# Designing a nanobody against a Gordonia amarae Mce family protein

The target is an Mce family protein from Gordonia amarae, possibly a single domain of it: MLFTGNGDDDEAGRAQALAAATTGVTTMLTADPADAEGFADRVIGTSAGQRRDQLTAARDSLIDAARGLATPSTGNVIVAGLRSDPTDGDAEGSTAQALLVAEASDPELVGSTAQGDRITLSVRLLRTADGWRITGAVPVKAGS

The starting nanobody, numbered sequentially along its chain, is: EVQLVESGGGLVQAGGSLRLSCVASGISEDLVYMAWYRQPPGNERDWVATIRTDGTSYADSVKGRFTVSRDNAKNTLYLQMNSLEPEDTATYYCWDLVRAIWGQGTLVTVSS

Computed backbone of the complex, before any changes:
């Protein structure tokens, strides 16, 4: 009995989008003040569209965020799920939205003011020619 | 749609003061990782100040004269500018690092 092969393009799109969201969020939460330029370039590299353009224009802001750390930050995604199916499977131009729960030593790197180190993020994704990339990532509020 | 809108710019004499505002709309979360930048006429955009939940930092050229602050109830970031000099003349922008968005800017002109 096979579920692999034929008709799995939607499953490939879901899996690849979740992987890109997980990698991107982990990258955003993993910063070493001794390699602040590397941090900035990796965060830009996981991004696409207007987000990538804007972060490139404000690369110094990413460098400053890493340099402001007293100790290296680390992060780990605990769970990731799609809020919406990819609009066109794993094809270029497909988009998706994901919800991720992560833990981090410095949650402010993704804009979280949550007490403790658990963070919930809403992530928008685009399938580019080179794979899925993040077009937006924002914390989901604990309350209004 | 999330937007940042700066205001409070204008013409001021050297030695004077201005208070800039940056209102964030379309969000329900606190402002966390925000910055002020400025672009002098004919020049590149320069970093001015950054505010985090637990601290602020400033460019050397503005330390002691500028203070960044925020009011979470109004989703507003402020820049208090004192002892203004002609070299402070620029369009001032706020920047949200996490959302990767700029405001449209507010012009400050400091005359001697």
């Amino acid at each position: 009995m096979l579920f692999t092969g034929n008709g799995d393009d939607d499953e490939a799109g879901r899996a690849q989008a979740l992987a890109a969201a997980t990698t991107g969020v982990t990258t955003m939460l993993t910063a070493d003040p001794a390699d602040a330029e590397g941090f900035a370039d990796r965060v830009i590299g996981t991004s696409a569209g207007q987000r990538r353009d804007q972060l490139t224009a404000a690369r110094d802001s990413l460098i400053d965020a890493a340099r402001g750390l007293a100790t290296p930050s680390t992060g780990n995604v605990i769970v990731a799920g799609l809020r919406s199916d990819p609009t066109d499977g794993d094809a270029e131009g497909s988009t998706a939205q994901a919800l991720l729960v992560a833990e981090a030593s410095d949650p402010e790197l993704v804009g979280s003011t949550a007490q403790g180190d658990r963070i919930t993020l809403s992530v928008r994704l685009l399938r580019t020619a080179d794979g899925w990339r993040i077009t937006g990532a924002v914390p989901v509020k604990a309350g209004s | 749609e999330v937007q940042l809108v700066e205001s409070g710019g204008g013409l001021v004499q050297a030695g004077g003061s201005l208070r800039l505002s940056c209102v964030a709309s379309g969000i329900s979360e606190d402002l966390v990782y925000m910055a002020w930048y400025r672009q002098p006429p004919g020049n590149e955009r320069d970093w001015v100040a950054t505010i985090r939940t637990d601290g602020t930092s400033y460019a050397d050229s503005v330390k002691g004269r500028f203070t960044v602050s925020r009011d979470n109830a109004k989703n507003t970031l402020y820049l208090q500018m004192n002892s203004l000099e002609p070299e402070d003349t620029a369009t001032y922008y706020c920047w949200d690092l996490v959302r990767a968005i700029w405001g449209q800017g507010t012009l400050v002109t400091v005359s001697s």

All structures and changes in binding described here come from computation, not from measurement.

## CDR1, CDR2 and the target's E108 loop

Q: What does V32R + D54S + G55S do to the starting design?

A: Predicted binding is greatly improved, and this design becomes the current lead. In CDR1, V32 rests against the target's E108, G111 and T113. The longer R32 reaches the target's I119 and hydrogen-bonds to the backbone of G111 and R118. In CDR2, D54S removes a negative charge from beside the target's E108, while S55 gives that carboxylate a hydrogen bond that glycine did not. All three changes are chemically plausible, but this design cannot divide the credit.

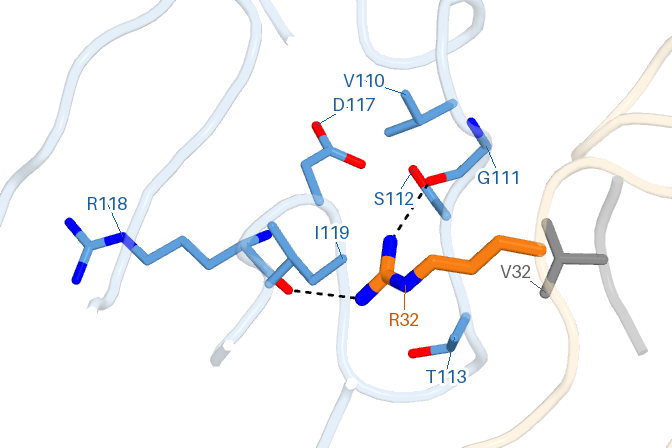
V32R near the target's V110 to T113, R118 and I119, with the old side chain gray, the new one orange and target residues blue. Only one of the repeated predictions is pictured each time, with dashes for its possible hydrogen bonds; some don't hold up in repeat predictions, and the text doesn't count them.

Q: How does Y33L + T53S compare with the current lead?

A: Predicted binding is improved, so both mutations are carried forward. In CDR1, Y33 touches the target's A65 and V110 and hydrogen-bonds to the backbone of S61, whereas L33 lies against L109 and G111. In CDR2, T53 bonds to the target's E108 and the S112 backbone, and S53 extends the backbone bonding to P107 and G111. Shedding threonine's methyl group may let it sit closer to the loop, though either mutation could be responsible.

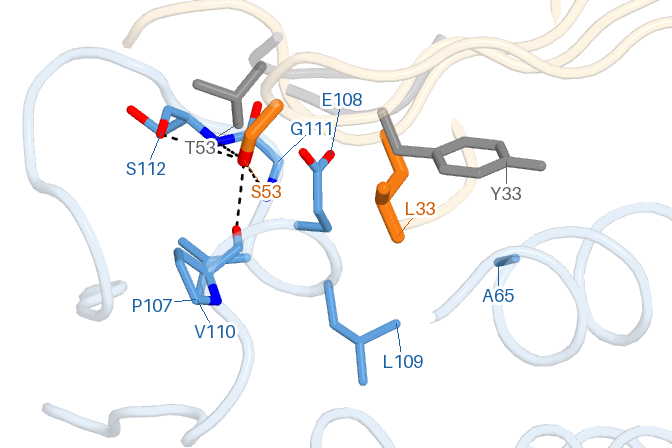
T53S and Y33L with the target's A65 and P107 to S112.

Q: What happens with S54L + S57D, both in CDR2?

A: The pair reduces predicted binding and is dropped. L54 keeps a main-chain hydrogen bond to the target's E108 but has no hydroxyl to offer it. S57 hydrogen-bonds to the target's D64, which D57 only grazes. Acidic partners probably favor hydrogen-bond donors over a hydrocarbon or another acid.

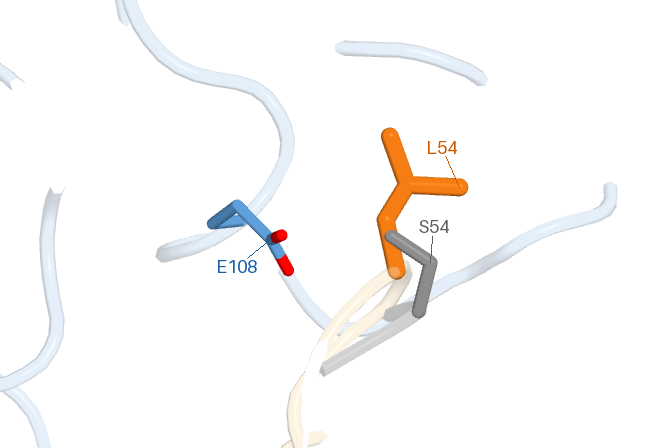
S54L beside the target's E108.

Q: What if S55G alone restores the glycine in CDR2?

A: Predicted binding is sharply reduced, so serine stays. S55 bonds to the target's E108 through both its side chain and its main chain, while G55 makes no lasting contact. Glycine lacks the hydroxyl and may also loosen the loop. This suggests that G55S contributed to the first design's gain.

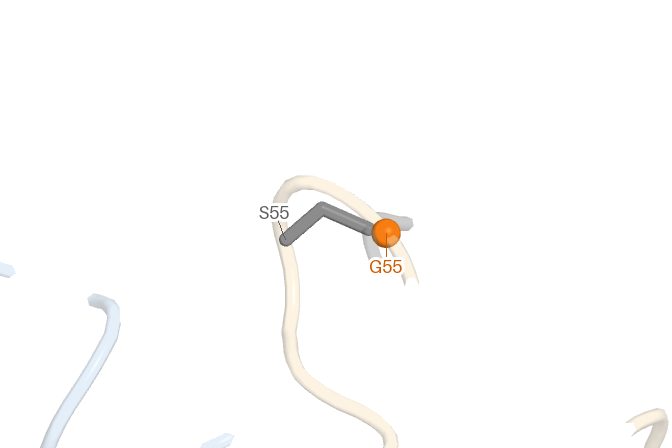
S55G, with the old binder laid onto the new pose and no target residue near enough to draw.

Q: How does S53V fare in the same loop?

A: It reduces predicted binding and is not kept. V53 still touches the target's E108 and G111 and keeps its main-chain bond to E108, but serine's hydrogen bonds to the P107, G111 and S112 backbone disappear. A branched, nonpolar side chain seems poorly suited to a site lined with polar backbone groups.

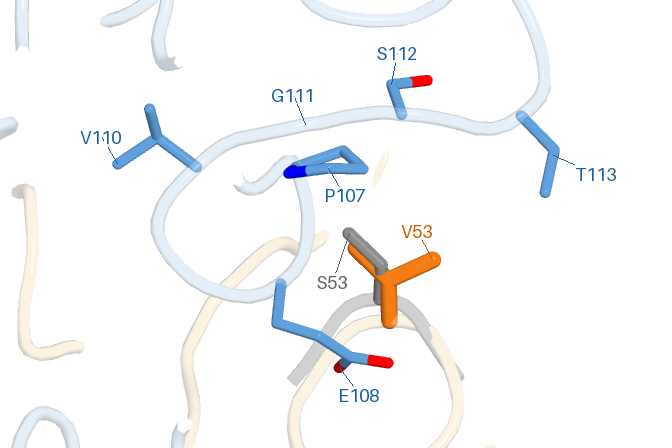
S53V among the target's P107, E108 and V110 to T113.

## CDR1 and CDR3 across the target's helix and loops

Q: What is the effect of D30V + L97V?

A: Predicted binding is reduced, and the current lead stands. Position 30 in CDR1 only skims the region around the target's S112, with either side chain. In CDR3, L97 rests on S61 of the target's helix, which the shorter V97 hardly reaches. Lost packing is a possible cause, but the two mutations are not separated here.

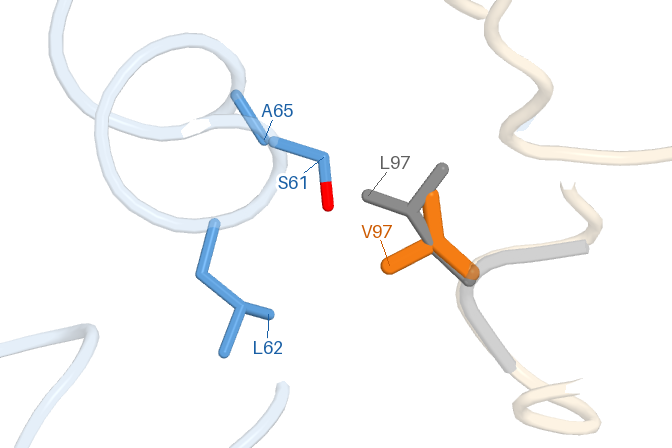
L97V near the target's S61, L62 and A65.

Q: Does E29Q, which removes a charge from CDR1, make a difference?

A: Yes, predicted binding is reduced, so glutamate remains. E29 lies along the target's P139, V140 and K141, whereas Q29 has no settled partner. As the side chains are similar in size, attraction to K141 may help hold the glutamate there, although no salt bridge is modelled.

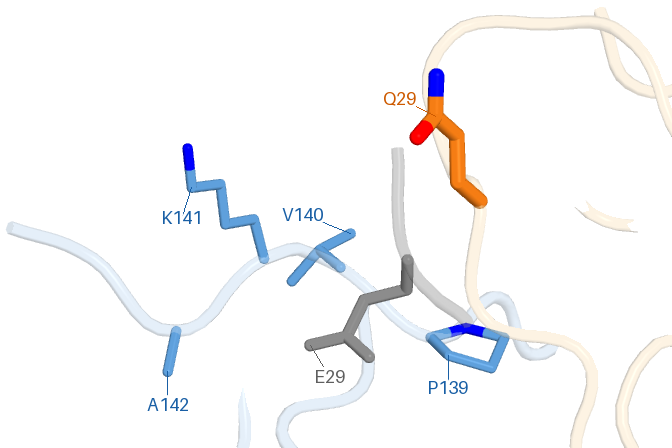
E29Q beside the target's P139, V140, K141 and A142.

Q: What does W95Y do in CDR3?

A: It leaves predicted binding essentially unchanged and is not adopted. W95 covers the target's Q54, L55 and A58 and hydrogen-bonds to S61. Of these contacts, Y95 keeps only the one with A58. Tryptophan's broad footprint apparently brings little net benefit.

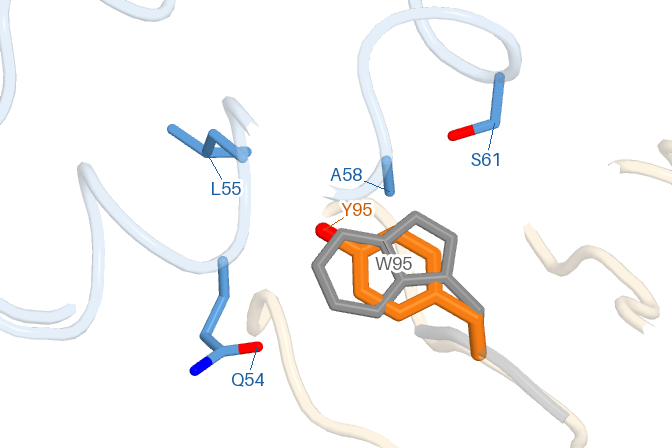
W95Y against the target's Q54, L55, A58 and S61.

Q: And D30M on its own, in CDR1?

A: Predicted binding is reduced, so D30 stays. Aspartate only brushes the target's S112 and A114, and methionine finds no stable contact. Those direct contacts explain little. The effect may travel through CDR1, since the binder's E29 loses the target's P139 and V140, and its R32 no longer rests against V110.

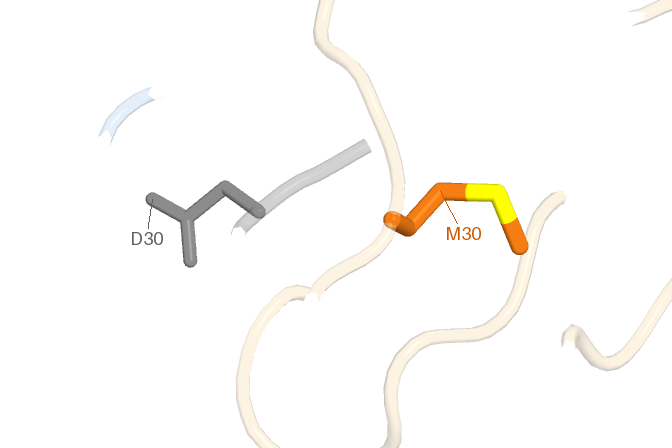
D30M, with the old binder laid onto the new pose and no target residue within drawing range.

Q: How does S53E in CDR2 compare?

A: This mutation reduces predicted binding and is set aside. E53 remains against the target's E108, G111 and S112 but loses serine's hydrogen bonds to the loop backbone. It also brings a negative charge close to E108. Together with S53V, this points to a preference for a small hydroxyl-bearing side chain.

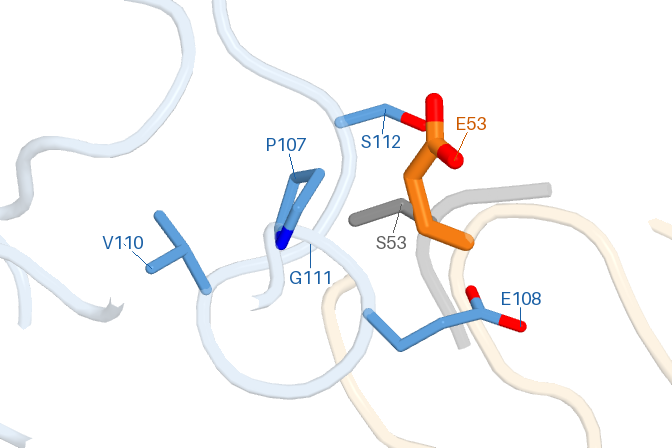
S53E with the target's P107, E108 and V110 to S112.

Q: What comes of L31I + L33I + R99P?

A: Predicted binding is greatly reduced, and none of the three is retained. In CDR1, I31 improves on leucine's faint contact with the target's G111 and makes a main-chain bond with S112, while I33 keeps L109 but loses G111. In CDR3, P99 retains only a trace of arginine's contact with the target's P139. The binder's E29 also leaves V140 and K141. Proline could distort CDR3, but no single mutation can be blamed.

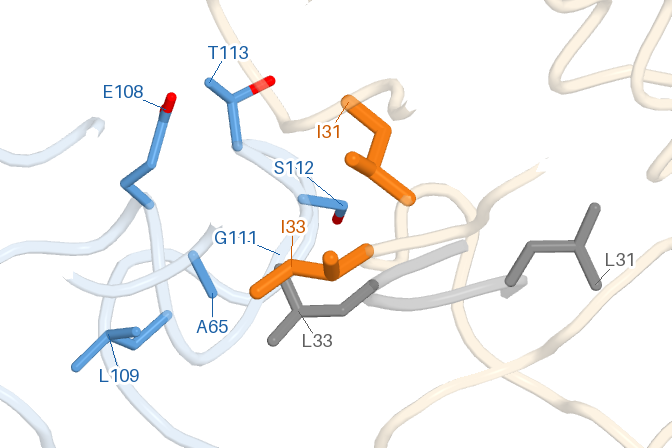
L33I and L31I near the target's A65, E108, L109 and G111 to T113.

Q: What about R99W alone, in CDR3?

A: Here predicted binding is strongly reduced, so arginine is kept. R99 touches the target's P139, and W99 spreads further, onto the hydrophobic M28, I119 and L121. Meanwhile, the binder's E29 loses its hold on P139, V140 and K141. The bulky ring may gain its contacts at CDR1's expense, a reminder that a larger hydrophobic footprint need not improve a design.

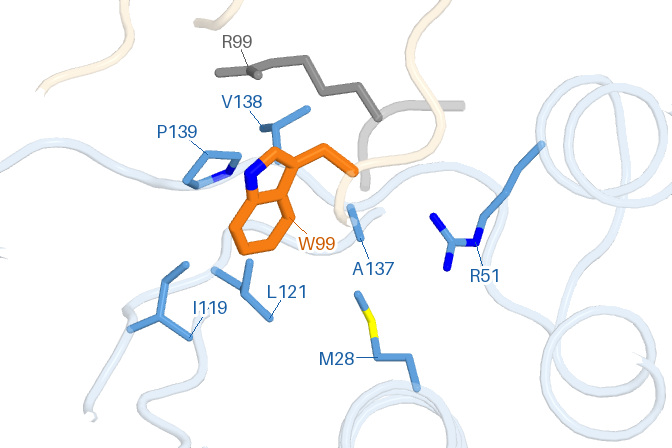
R99W among the target's M28, R51, I119, L121 and A137 to P139.

## Around the target's E108 and V110

Q: How does D30N + S55R perform?

A: Predicted binding is about unchanged, and the current lead is retained. In CDR1, N30 gives up aspartate's slight contacts. In CDR2, R55 trades serine's hydrogen bonds to the target's E108 for packing against it and a bond to the G68 backbone. Position 55 may tolerate another donor side chain, although opposing effects of the two mutations could be cancelling.

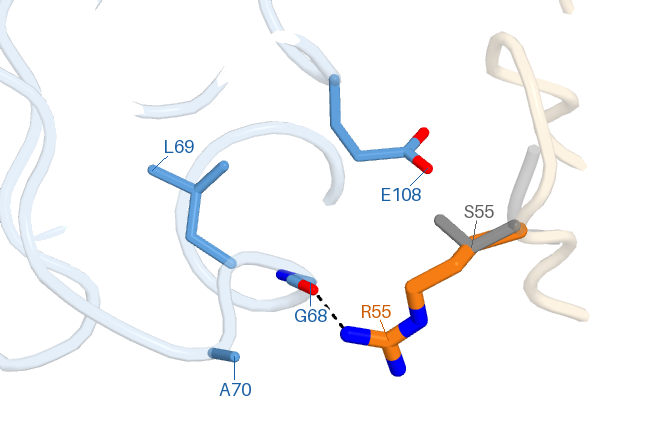
S55R near the target's G68, L69, A70 and E108.

Q: What if R32V + S54D + S55G reverses the first design's mutations?

A: Predicted binding is heavily reduced, so the reversal is discarded. The binder shifts on the target. In CDR1, V32 touches the target's E108 and G111 but lacks arginine's reach to I119 and P139 and its bond to the V110 backbone. In CDR2, neither D54 nor G55 hydrogen-bonds to E108. Since S55G alone carries a large penalty, this design does not establish what the other two cost.

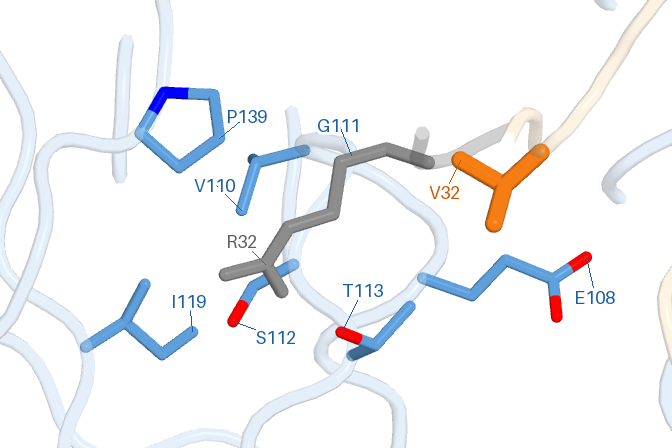
R32V with the target's E108, V110 to T113, I119 and P139.

Q: What does R32N + W95F + L97Y do?

A: It greatly reduces predicted binding, and the current lead holds. In CDR1, the shorter N32 keeps only the target's G111 from arginine's wide contact patch. In CDR3, F95 touches just A58, and Y97 meets L55 and L62 instead of S61. Because the similar W95Y is neutral, positions 32 and 97 are the likelier sources of the loss.

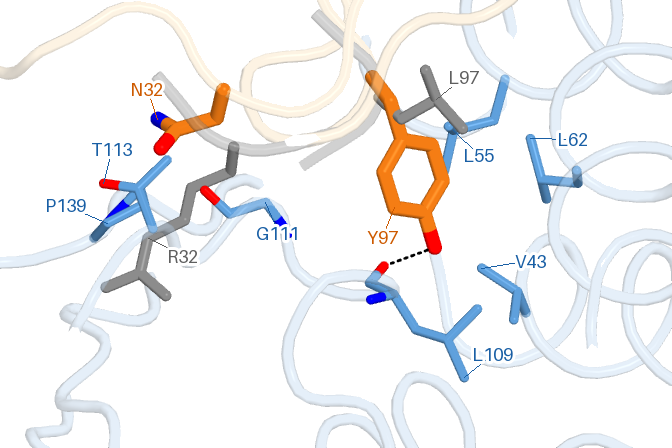
R32N and L97Y with the target's V43, L55, L62, L109, G111, T113 and P139.

## CDR3 at the helix, CDR1 and CDR2 at the loop

Q: What happens when W95T puts a small side chain in CDR3?

A: Predicted binding is improved, making this the current lead. T95 has no persistent target contact, giving up tryptophan's hold on Q54, L55, A58 and S61. Elsewhere, the binder's framework Y37 gains a hydrogen bond to the target's S61, and its L33 and T50 come against A65, though some CDR1 contacts with G111 and S112 are lost. Removing the ring may let neighboring residues settle onto the helix, which the still bulky Y95 might not allow.

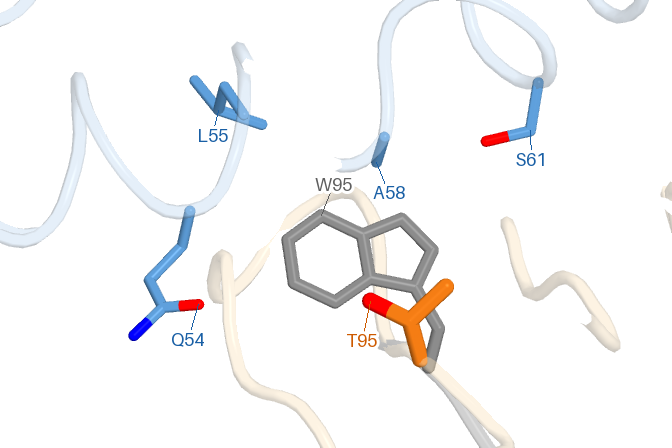
W95T with the target's Q54, L55, A58 and S61.

Q: How does D30E + R32W + S55D measure up?

A: Predicted binding is reduced, and the mutations are not carried forward. In CDR1, E30 loses a marginal contact with the target's T113. W32 covers V110, I119 and P139 but lacks arginine's hydrogen bond to the V110 backbone. In CDR2, D55 replaces a donor to the target's E108 with a like charge that hardly engages it. Either lost bond could matter.

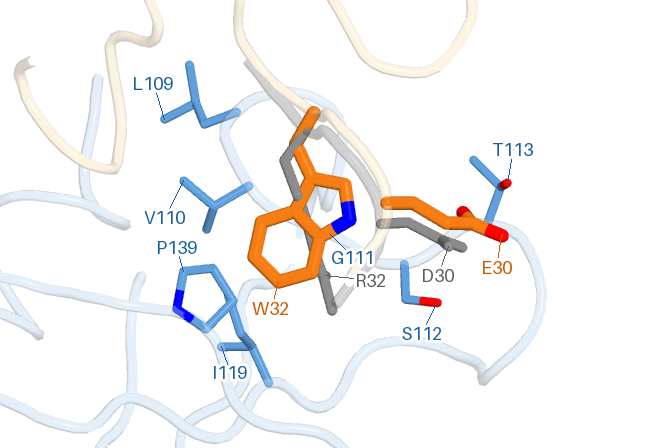
R32W and D30E near the target's L109 to T113, I119 and P139.

## The resulting interface

The best design carries V32R + Y33L + T53S + D54S + G55S + W95T. Its predicted binding is greatly improved over the start, and its interface is modelled with confidence.

Its sequence is: EVQLVESGGGLVQAGGSLRLSCVASGISEDLRLMAWYRQPPGNERDWVATIRSSSTSYADSVKGRFTVSRDNAKNTLYLQMNSLEPEDTATYYCTDLVRAIWGQGTLVTVSS

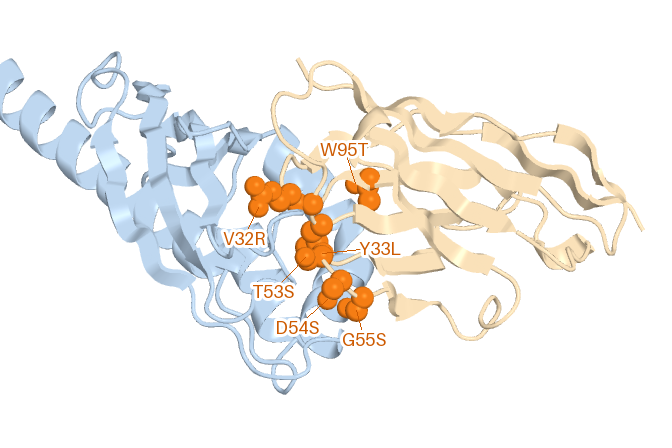
The whole final complex, with the target pale blue, the binder pale orange and side chains that differ from the start as orange spheres.

Q: What does this target want from a binder?

A: At the target's E108 loop, the predictions favor small hydrogen-bond donors, namely serines at binder positions 53, 54 and 55. The evidence is clearest at 53 and 55, where single mutations test it. They also favor a long R32 that bonds to the loop backbone and reaches I119, and L33 beside it, although neither is tested alone. Near the target's P139 to K141, they favor the binder's E29 and R99.

Along the target's helix, the modelled interface rests on the binder's Y37, W47, L97, A100 and W102, with T50, R52 and S57 supplying polar partners for the target's D64. The predictions favor leaving room here, with threonine rather than an aromatic ring at position 95.

They weigh against acidic side chains facing the target's E108 or D64, and against the binder's V53, G55, Q29, M30 and W99. Above all, they favor judging a side chain by its effect on the whole interface, since W99 gains contacts and reduces predicted binding, while T95 gives up its own and improves it.